Engineer: The target is a MurR/RpiR family transcriptional regulator from Enterobacterales.

Target sequence: DESSPPEPPPEILNMLTMVNTQALQQLAMQTSSDDLERAVALLGEAENIYVIGLRRSFSVASYLTYALRHLDRKAFLIDGLGGMFTEQLSLVGPKDVVVAVSFSPYA

Starting minibinder sequence: MDDELDPSGLTLRERRRLARVLGPTLDRAAVEDPDFVIGIERKDDDEPILLAVASDAVADAVREVHRRRRQ

Computed backbone of the complex, before any changes:
């Protein structure tokens, strides 16, 4: 019912849908299959996975951390709370992987 | 498909499950801001793997975090 409304959606919803579709098309054009495969290998080989997402990137980082933990990966969200960013990163060892989620240069 | 896709004991199923996590992660990032970067890095790598439409400035920031860790 909600997935198939009987009338055209409101103007703002239609605009947001178009913007999101354009963003996903841009992603598909610019994401390398080889880089995805390498990323999968790194995540699967990692002993611990540390995910960083600051400010508005936090929601994406939180999602990734959650999803990886449901795949039985040792994923940890690094949020820099309390000024502990450097200390949190000092835990990263040679078999660990860091995933950084960032938006735009001002992040 | 071939043995190069299983370098550390990852099964094909495990690779697919990880890829199915990355897809939605990239989708969420792209919807939030199409000028995003997701960088993935091991300690000994020369440079991170960048999964995104990223400005050079954001890519440089990810590389700077890598440099600080090496010091």
């Amino acid at each position: 019912d909600e997935s198939s409304p009987p009338e055209p959606p409101p103007e703002i919803l239609n605009m947001l849908t178009m913007v999101n579709t354009q963003a996903l098309q841009q992603l598909a054009m610019q994401t390398s299959s080889d880089d995805l495969e390498r990323a999968v290998a790194l995540l699967g080989e990692a002993e611990n996975i540390y995910v960083i997402g600051l400010r508005r990137s936090f929601s994406v980082a939180s999602y990734l951390t959650y999803a990886l933990r449901h795949l039985d990966r040792k994923a940890f969200l690094i949020d820099g709370l309390g000024g502990m960013f450097t200390e949190q990163l000092s835990l990263v060892g040679p078999k660990d992987v860091v995933v950084a989620v960032s938006f735009s240069p001002y992040a | 498909m071939d043995d190069e896709l299983d370098p550390s004991g990852l099964t094909l199923r495990e690779r697919r499950r990880l890829a199915r996590v990355l897809g939605p992660t990239l989708d969420r990032a792209a919807v939030e801001d199409p000028d995003f970067v997701i960088g993935i890095e091991r300690k000994d790598d020369d440079e991170p793997i960048l999964l995104a439409v990223a400005s050079d400035a954001v890519a440089d920031a990810v590389r700077e975090v890598h440099r600080r860790r090496r010091q």

Analyst: All the structures and binding outcomes here are computed predictions, not measurements.

Engineer: Does the binder gain or lose affinity with L5->F?

Analyst: Neither, by prediction. This binder loop position makes no lasting target contact as leucine or phenylalanine, so the starting design remains the baseline.

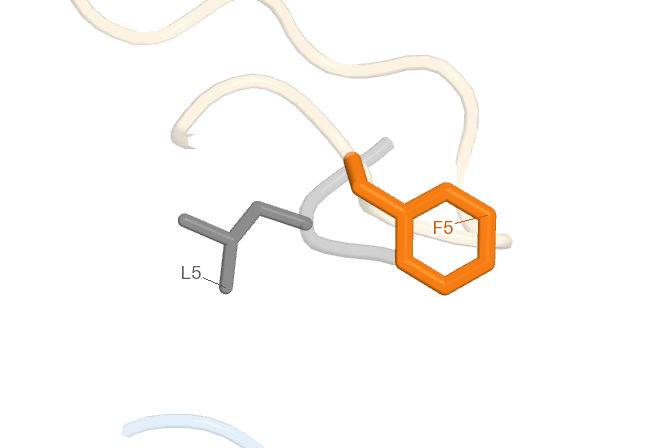
L5->F, with the old binder overlaid on the new pose: old side chain gray, new orange, and no target residue (blue elsewhere) near enough to draw. These views use one predicted model apiece and draw its polar contacts as dashes; the text follows the consensus of the predictions, so the two can differ.

Engineer: Does E14->V make a better or a worse binder?

Analyst: A worse one, as modelled. E14, in the binder's first helix, forms a salt bridge with target R73. Valine has no charge to offer, which may explain the loss, though the variant cannot be reliably placed.

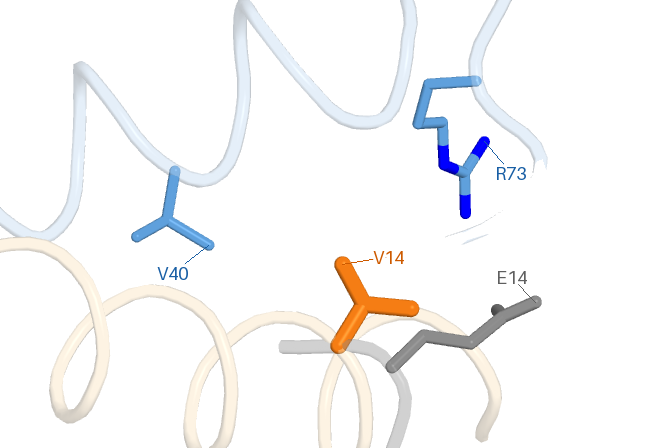
E14->V overlaid on the baseline pose, with target V40 and R73.

Engineer: What follows from A29->M with V58->Y?

Analyst: Decline, by prediction. Binder A29, in the first helix, rests against target V60 and F103, while V58, in the second, grazes target S102 to S104. Larger side chains may crowd these spots, but the new arrangement is uncertain and neither replacement can be singled out.

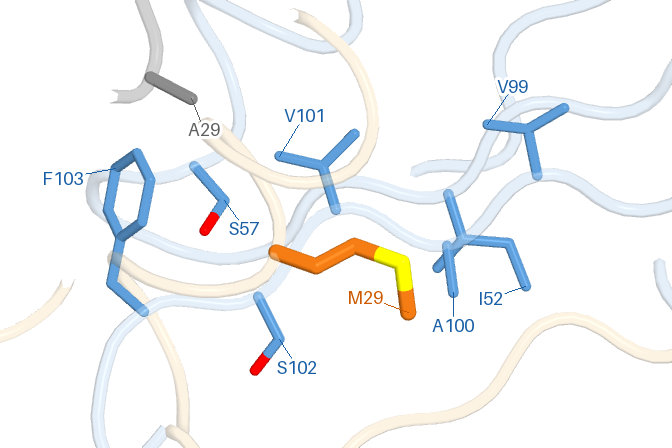
A29->M overlaid on the baseline pose, near target I52, S57, V101 and F103.

Engineer: Is affinity gained or lost with V21->H and D35->W?

Analyst: Predicted affinity drops sharply. Binder V21, in the first helix, meets target A67 and L71, and binder loop residue D35 shares a backbone hydrogen bond with target S104. Polar histidine may suit that hydrophobic patch poorly, or tryptophan may disturb the loop; there is no dependable structure to decide.

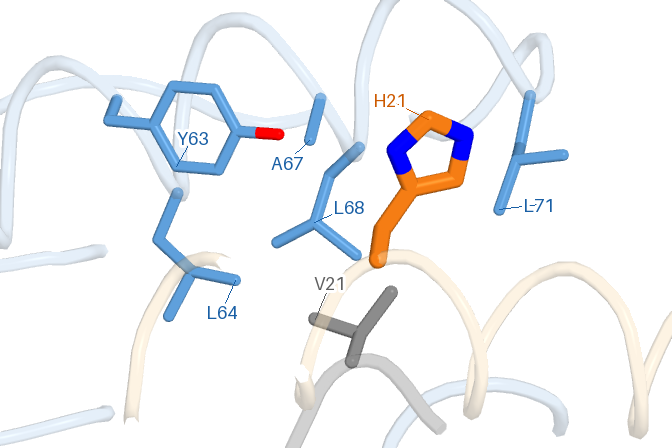
V21->H with target Y63, L64, A67, L68 and L71.

Engineer: Is the binder better or worse with L5->I?

Analyst: Neither; predicted binding stays comparable. Like leucine and phenylalanine, isoleucine finds no stable target contact from this loop.

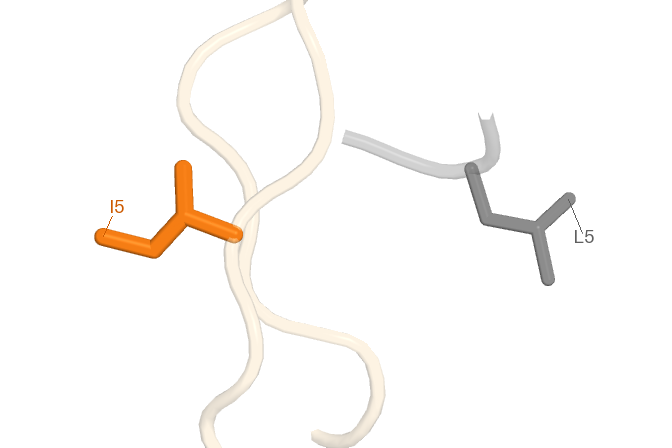
L5->I, with the old binder overlaid on the new pose and no target residue near enough to draw.

Engineer: Give me a verdict on the effect of E41->F.

Analyst: Improvement, as computed. This position in the binder's first strand keeps its backbone hydrogen bond with target V98, and the ring now lies against that valine too, plausibly adding hydrophobic burial. The binder also shifts, bringing its I49 against target A39 and parting its L26 from target L27, among other changes. F41 joins the baseline.

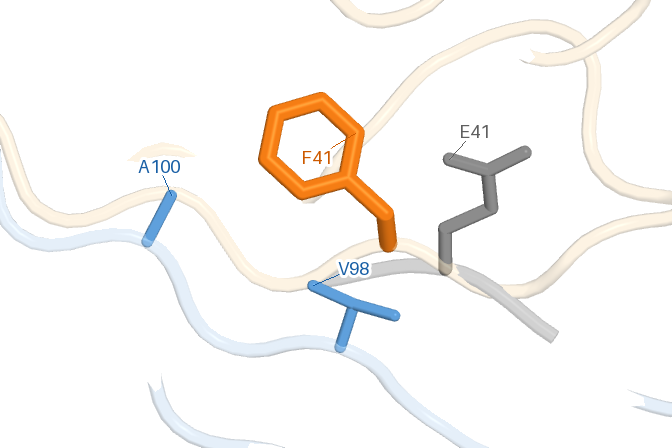
E41->F with target V98 and A100.

Engineer: Do A29->R and I38->P raise or lower affinity?

Analyst: They are predicted to lower it greatly. Binder A29 faces target V60 and F103, and I38, in the first strand, touches target V101. No trustworthy bound structure emerges. Arginine could bury a charge, and proline could distort the strand pairing, so either may be responsible.

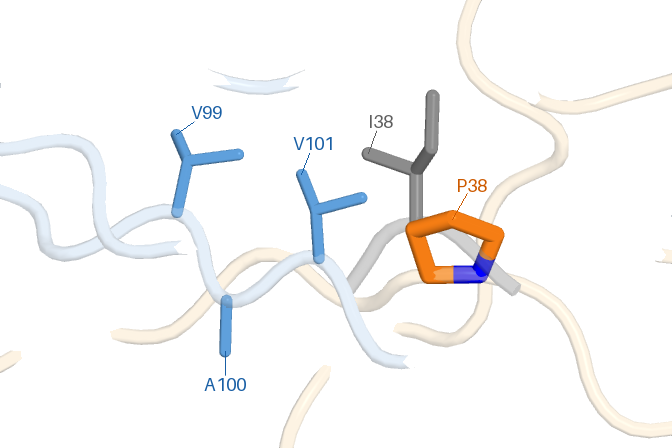
I38->P with target V99, A100 and V101.

Engineer: Does P24->A leave the binder better or worse?

Analyst: Far better, in the predictions. Both residues touch target Y63, but proline lacks the backbone hydrogen that helps hold a helix together, so alanine probably steadies the first helix. As the binder resettles, its L26 and A30 engage target L27 and its D27 meets target L24, while contacts from its S8 and L22 to target G44 and L43 lapse. A24 is carried forward.

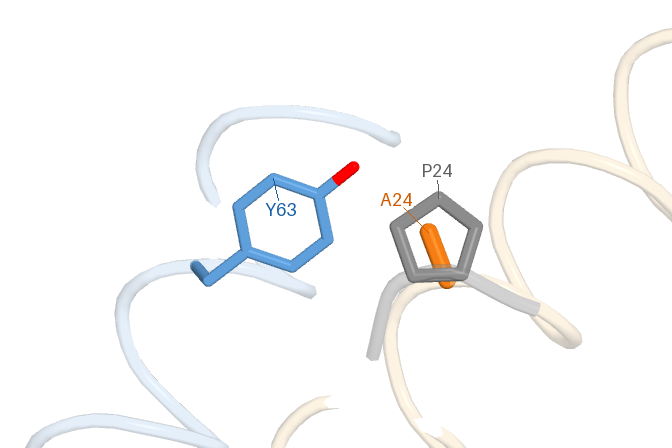
P24->A with target Y63.

Engineer: How would you sum up I40->V with R69->V?

Analyst: A predicted improvement. In the binder's first strand, V40 keeps isoleucine's contacts with target A39, L42 and V99. In its second helix, position 69 stays against target L89 and trades a hydrogen bond to the target's V92 backbone for nonpolar contact with that residue. Valine may suit this hydrophobic patch, but the replacements' effects cannot be separated. Both enter the baseline.

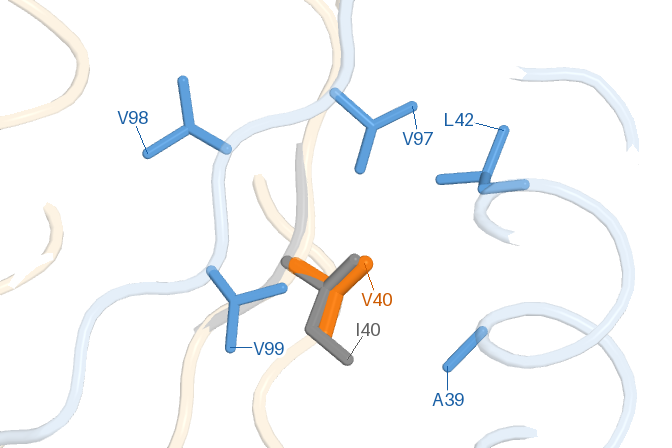
I40->V with target A39, L42 and V97 to V99.

Engineer: Does the L26->F variant gain or lose affinity?

Analyst: It loses predicted affinity. Either side chain reaches target L27 from the first helix. Some contacts appear elsewhere, including with target T31, but binder T25, D27 and A30 let go of target Y63, L24 and L27, respectively. The bulkier ring may nudge the helix out of place.

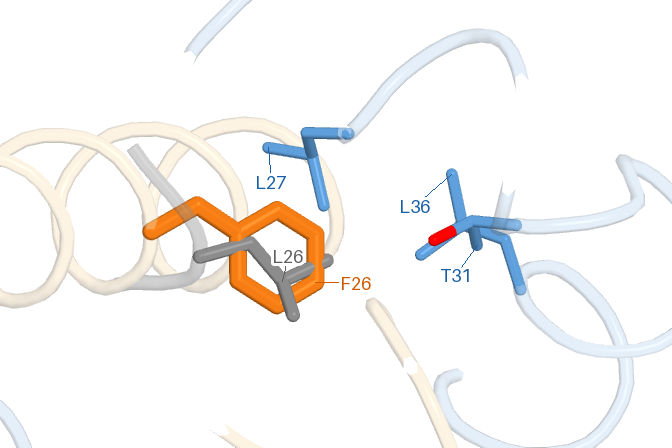
L26->F with target L27, T31 and L36.

Engineer: Better or worse with A29->F and K43->V?

Analyst: Much worse, as modelled. Binder F29 adds target S57 and V101 to alanine's partners, and binder loop position 43 moves from target P94 to V92. Meanwhile, binder A24, D33 and F36 lose packing against target Y63, R56 and L27. The ring may act as a wedge, though V43 could contribute.

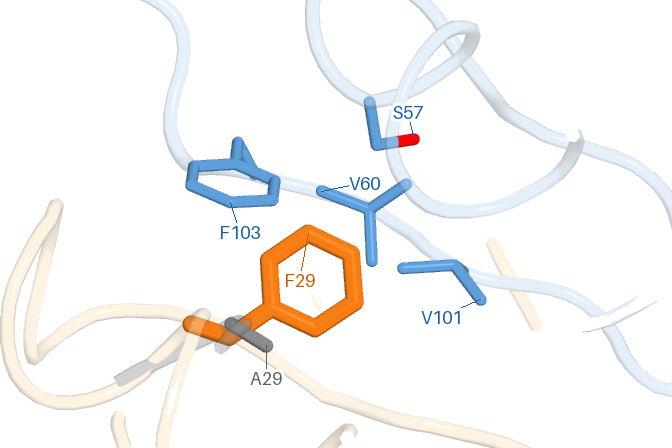
A29->F with target S57, V60, V101 and F103.

Engineer: What verdict describes I38->T with A52->V?

Analyst: Decline, by prediction. Binder I38 sits against target V101, whereas threonine only brushes that strand, and binder V62 loses target A100. Binder loop position 52 goes from a glancing touch to firmer contact with target L27. Lost hydrophobic packing at 38 is a plausible cause, but this trial does not isolate it.

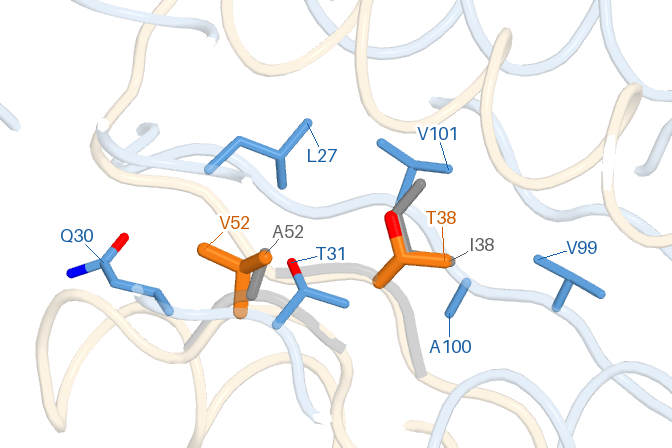
I38->T and A52->V with target L27, Q30, T31 and V99 to V101.

Engineer: Does affinity rise or fall with A30->L and F36->K?

Analyst: Computed affinity falls steeply. Binder position 30, in the first helix, still touches target L27. In the first strand, F36 spans target L27 and F103, but lysine retains only F103. Binder V31 and D33 also lose packing, although binder L22 gains some. A charge between hydrophobic residues seems costly, but leucine's bulk may matter too.

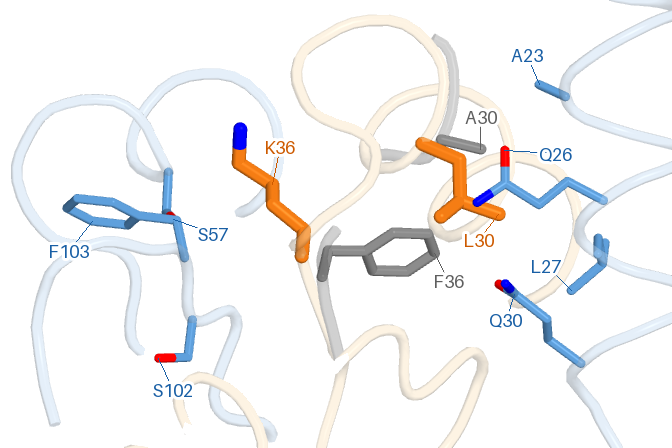
A30->L and F36->K near target A23, L27, S57 and F103.

Engineer: Does I38->W make the binder better or worse?

Analyst: Far worse, by prediction. Tryptophan reaches beyond target V101 to V60, L64 and V99, yet binder A24 loses target Y63 and binder I49 loses target A39. The ring is probably too large to fit without straining the surrounding interface.

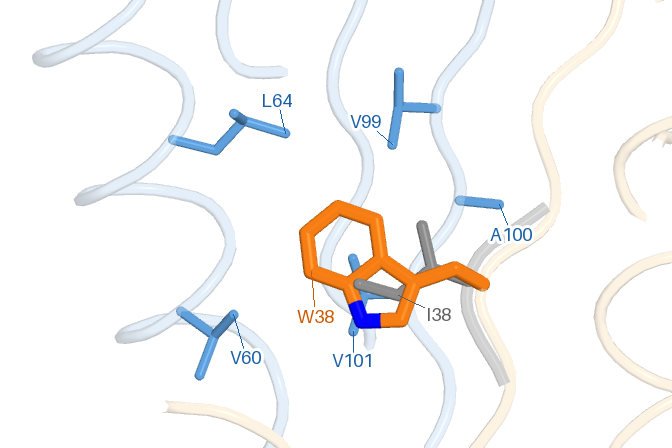
I38->W with target V60, L64 and V99 to V101.

Engineer: What does A52->P bring?

Analyst: Improvement, as modelled. Alanine only skims target L27, Q30 and T31, while proline nestles against them. Binder V53 and V58 also gain backbone hydrogen bonds to target Q30 and S102. Proline's rigidity may hold this loop in a shape that fits. P52 joins the baseline.

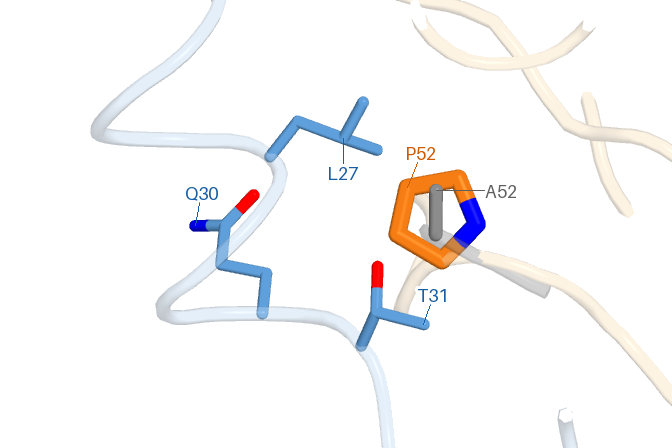
A52->P with target L27, Q30 and T31.

Engineer: Is affinity gained or lost with R28->Q?

Analyst: Neither, in the predictions. In the first helix, glutamine keeps arginine's contact with target Y63, adds target V60 and hydrogen-bonds to the target's S59 backbone, while binder R68 loses target L89. These changes may offset each other, and the baseline keeps R28.

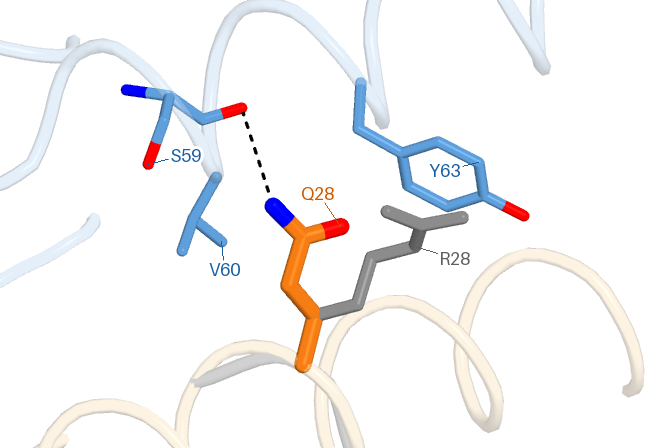
R28->Q with target S59, V60 and Y63.

Engineer: Which design ranks highest overall?

Analyst: The one carrying P24->A, I40->V, E41->F, A52->P and R69->V. It has a confidently modelled interface and is predicted to bind far better than the start.

Its sequence: MDDELDPSGLTLRERRRLARVLGATLDRAAVEDPDFVIGVFRKDDDEPILLPVASDAVADAVREVHRRVRQ

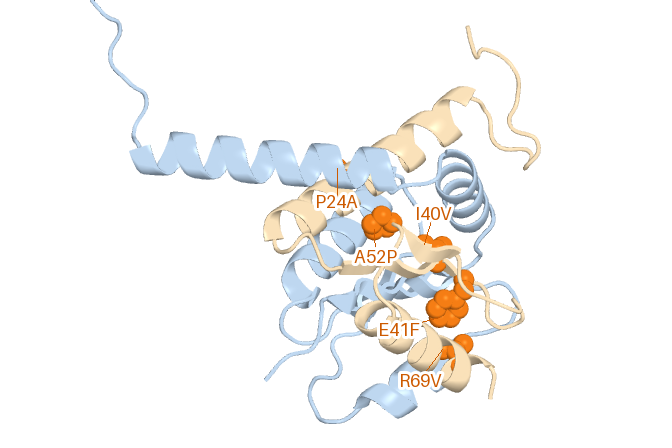
The whole final complex, with the target pale blue, the binder pale orange and side chains differing from the start as orange spheres.

Engineer: What does this target want from a binder?

Analyst: The predictions favor a binder strand whose backbone pairs, through positions 37, 39 and 41, with target S102, A100 and V98. Its preferred side chains are hydrophobic: phenylalanine at 41, medium-sized isoleucine at 38 and probably phenylalanine at 36.

Alongside it, they favor a helix covering target L27, V60, Y63 and L71, with alanine at binder position 24 and leucine at 26. Keeping binder V21, A29 and A30 looks prudent, though that evidence comes only from paired replacements. Proline suits binder loop position 52, and valines at 40 and 69 are favored together. Binder positions 5 and 28 tolerate the replacements tried.

The predictions argue against proline at binder position 24, large rings at 26 or 38 and, less certainly, bulk or charge at 29. They also prefer glutamate to valine at 14, although its salt bridge is absent from the final interface. Side chains that fit the available space appear to matter more than those that simply touch more of the target.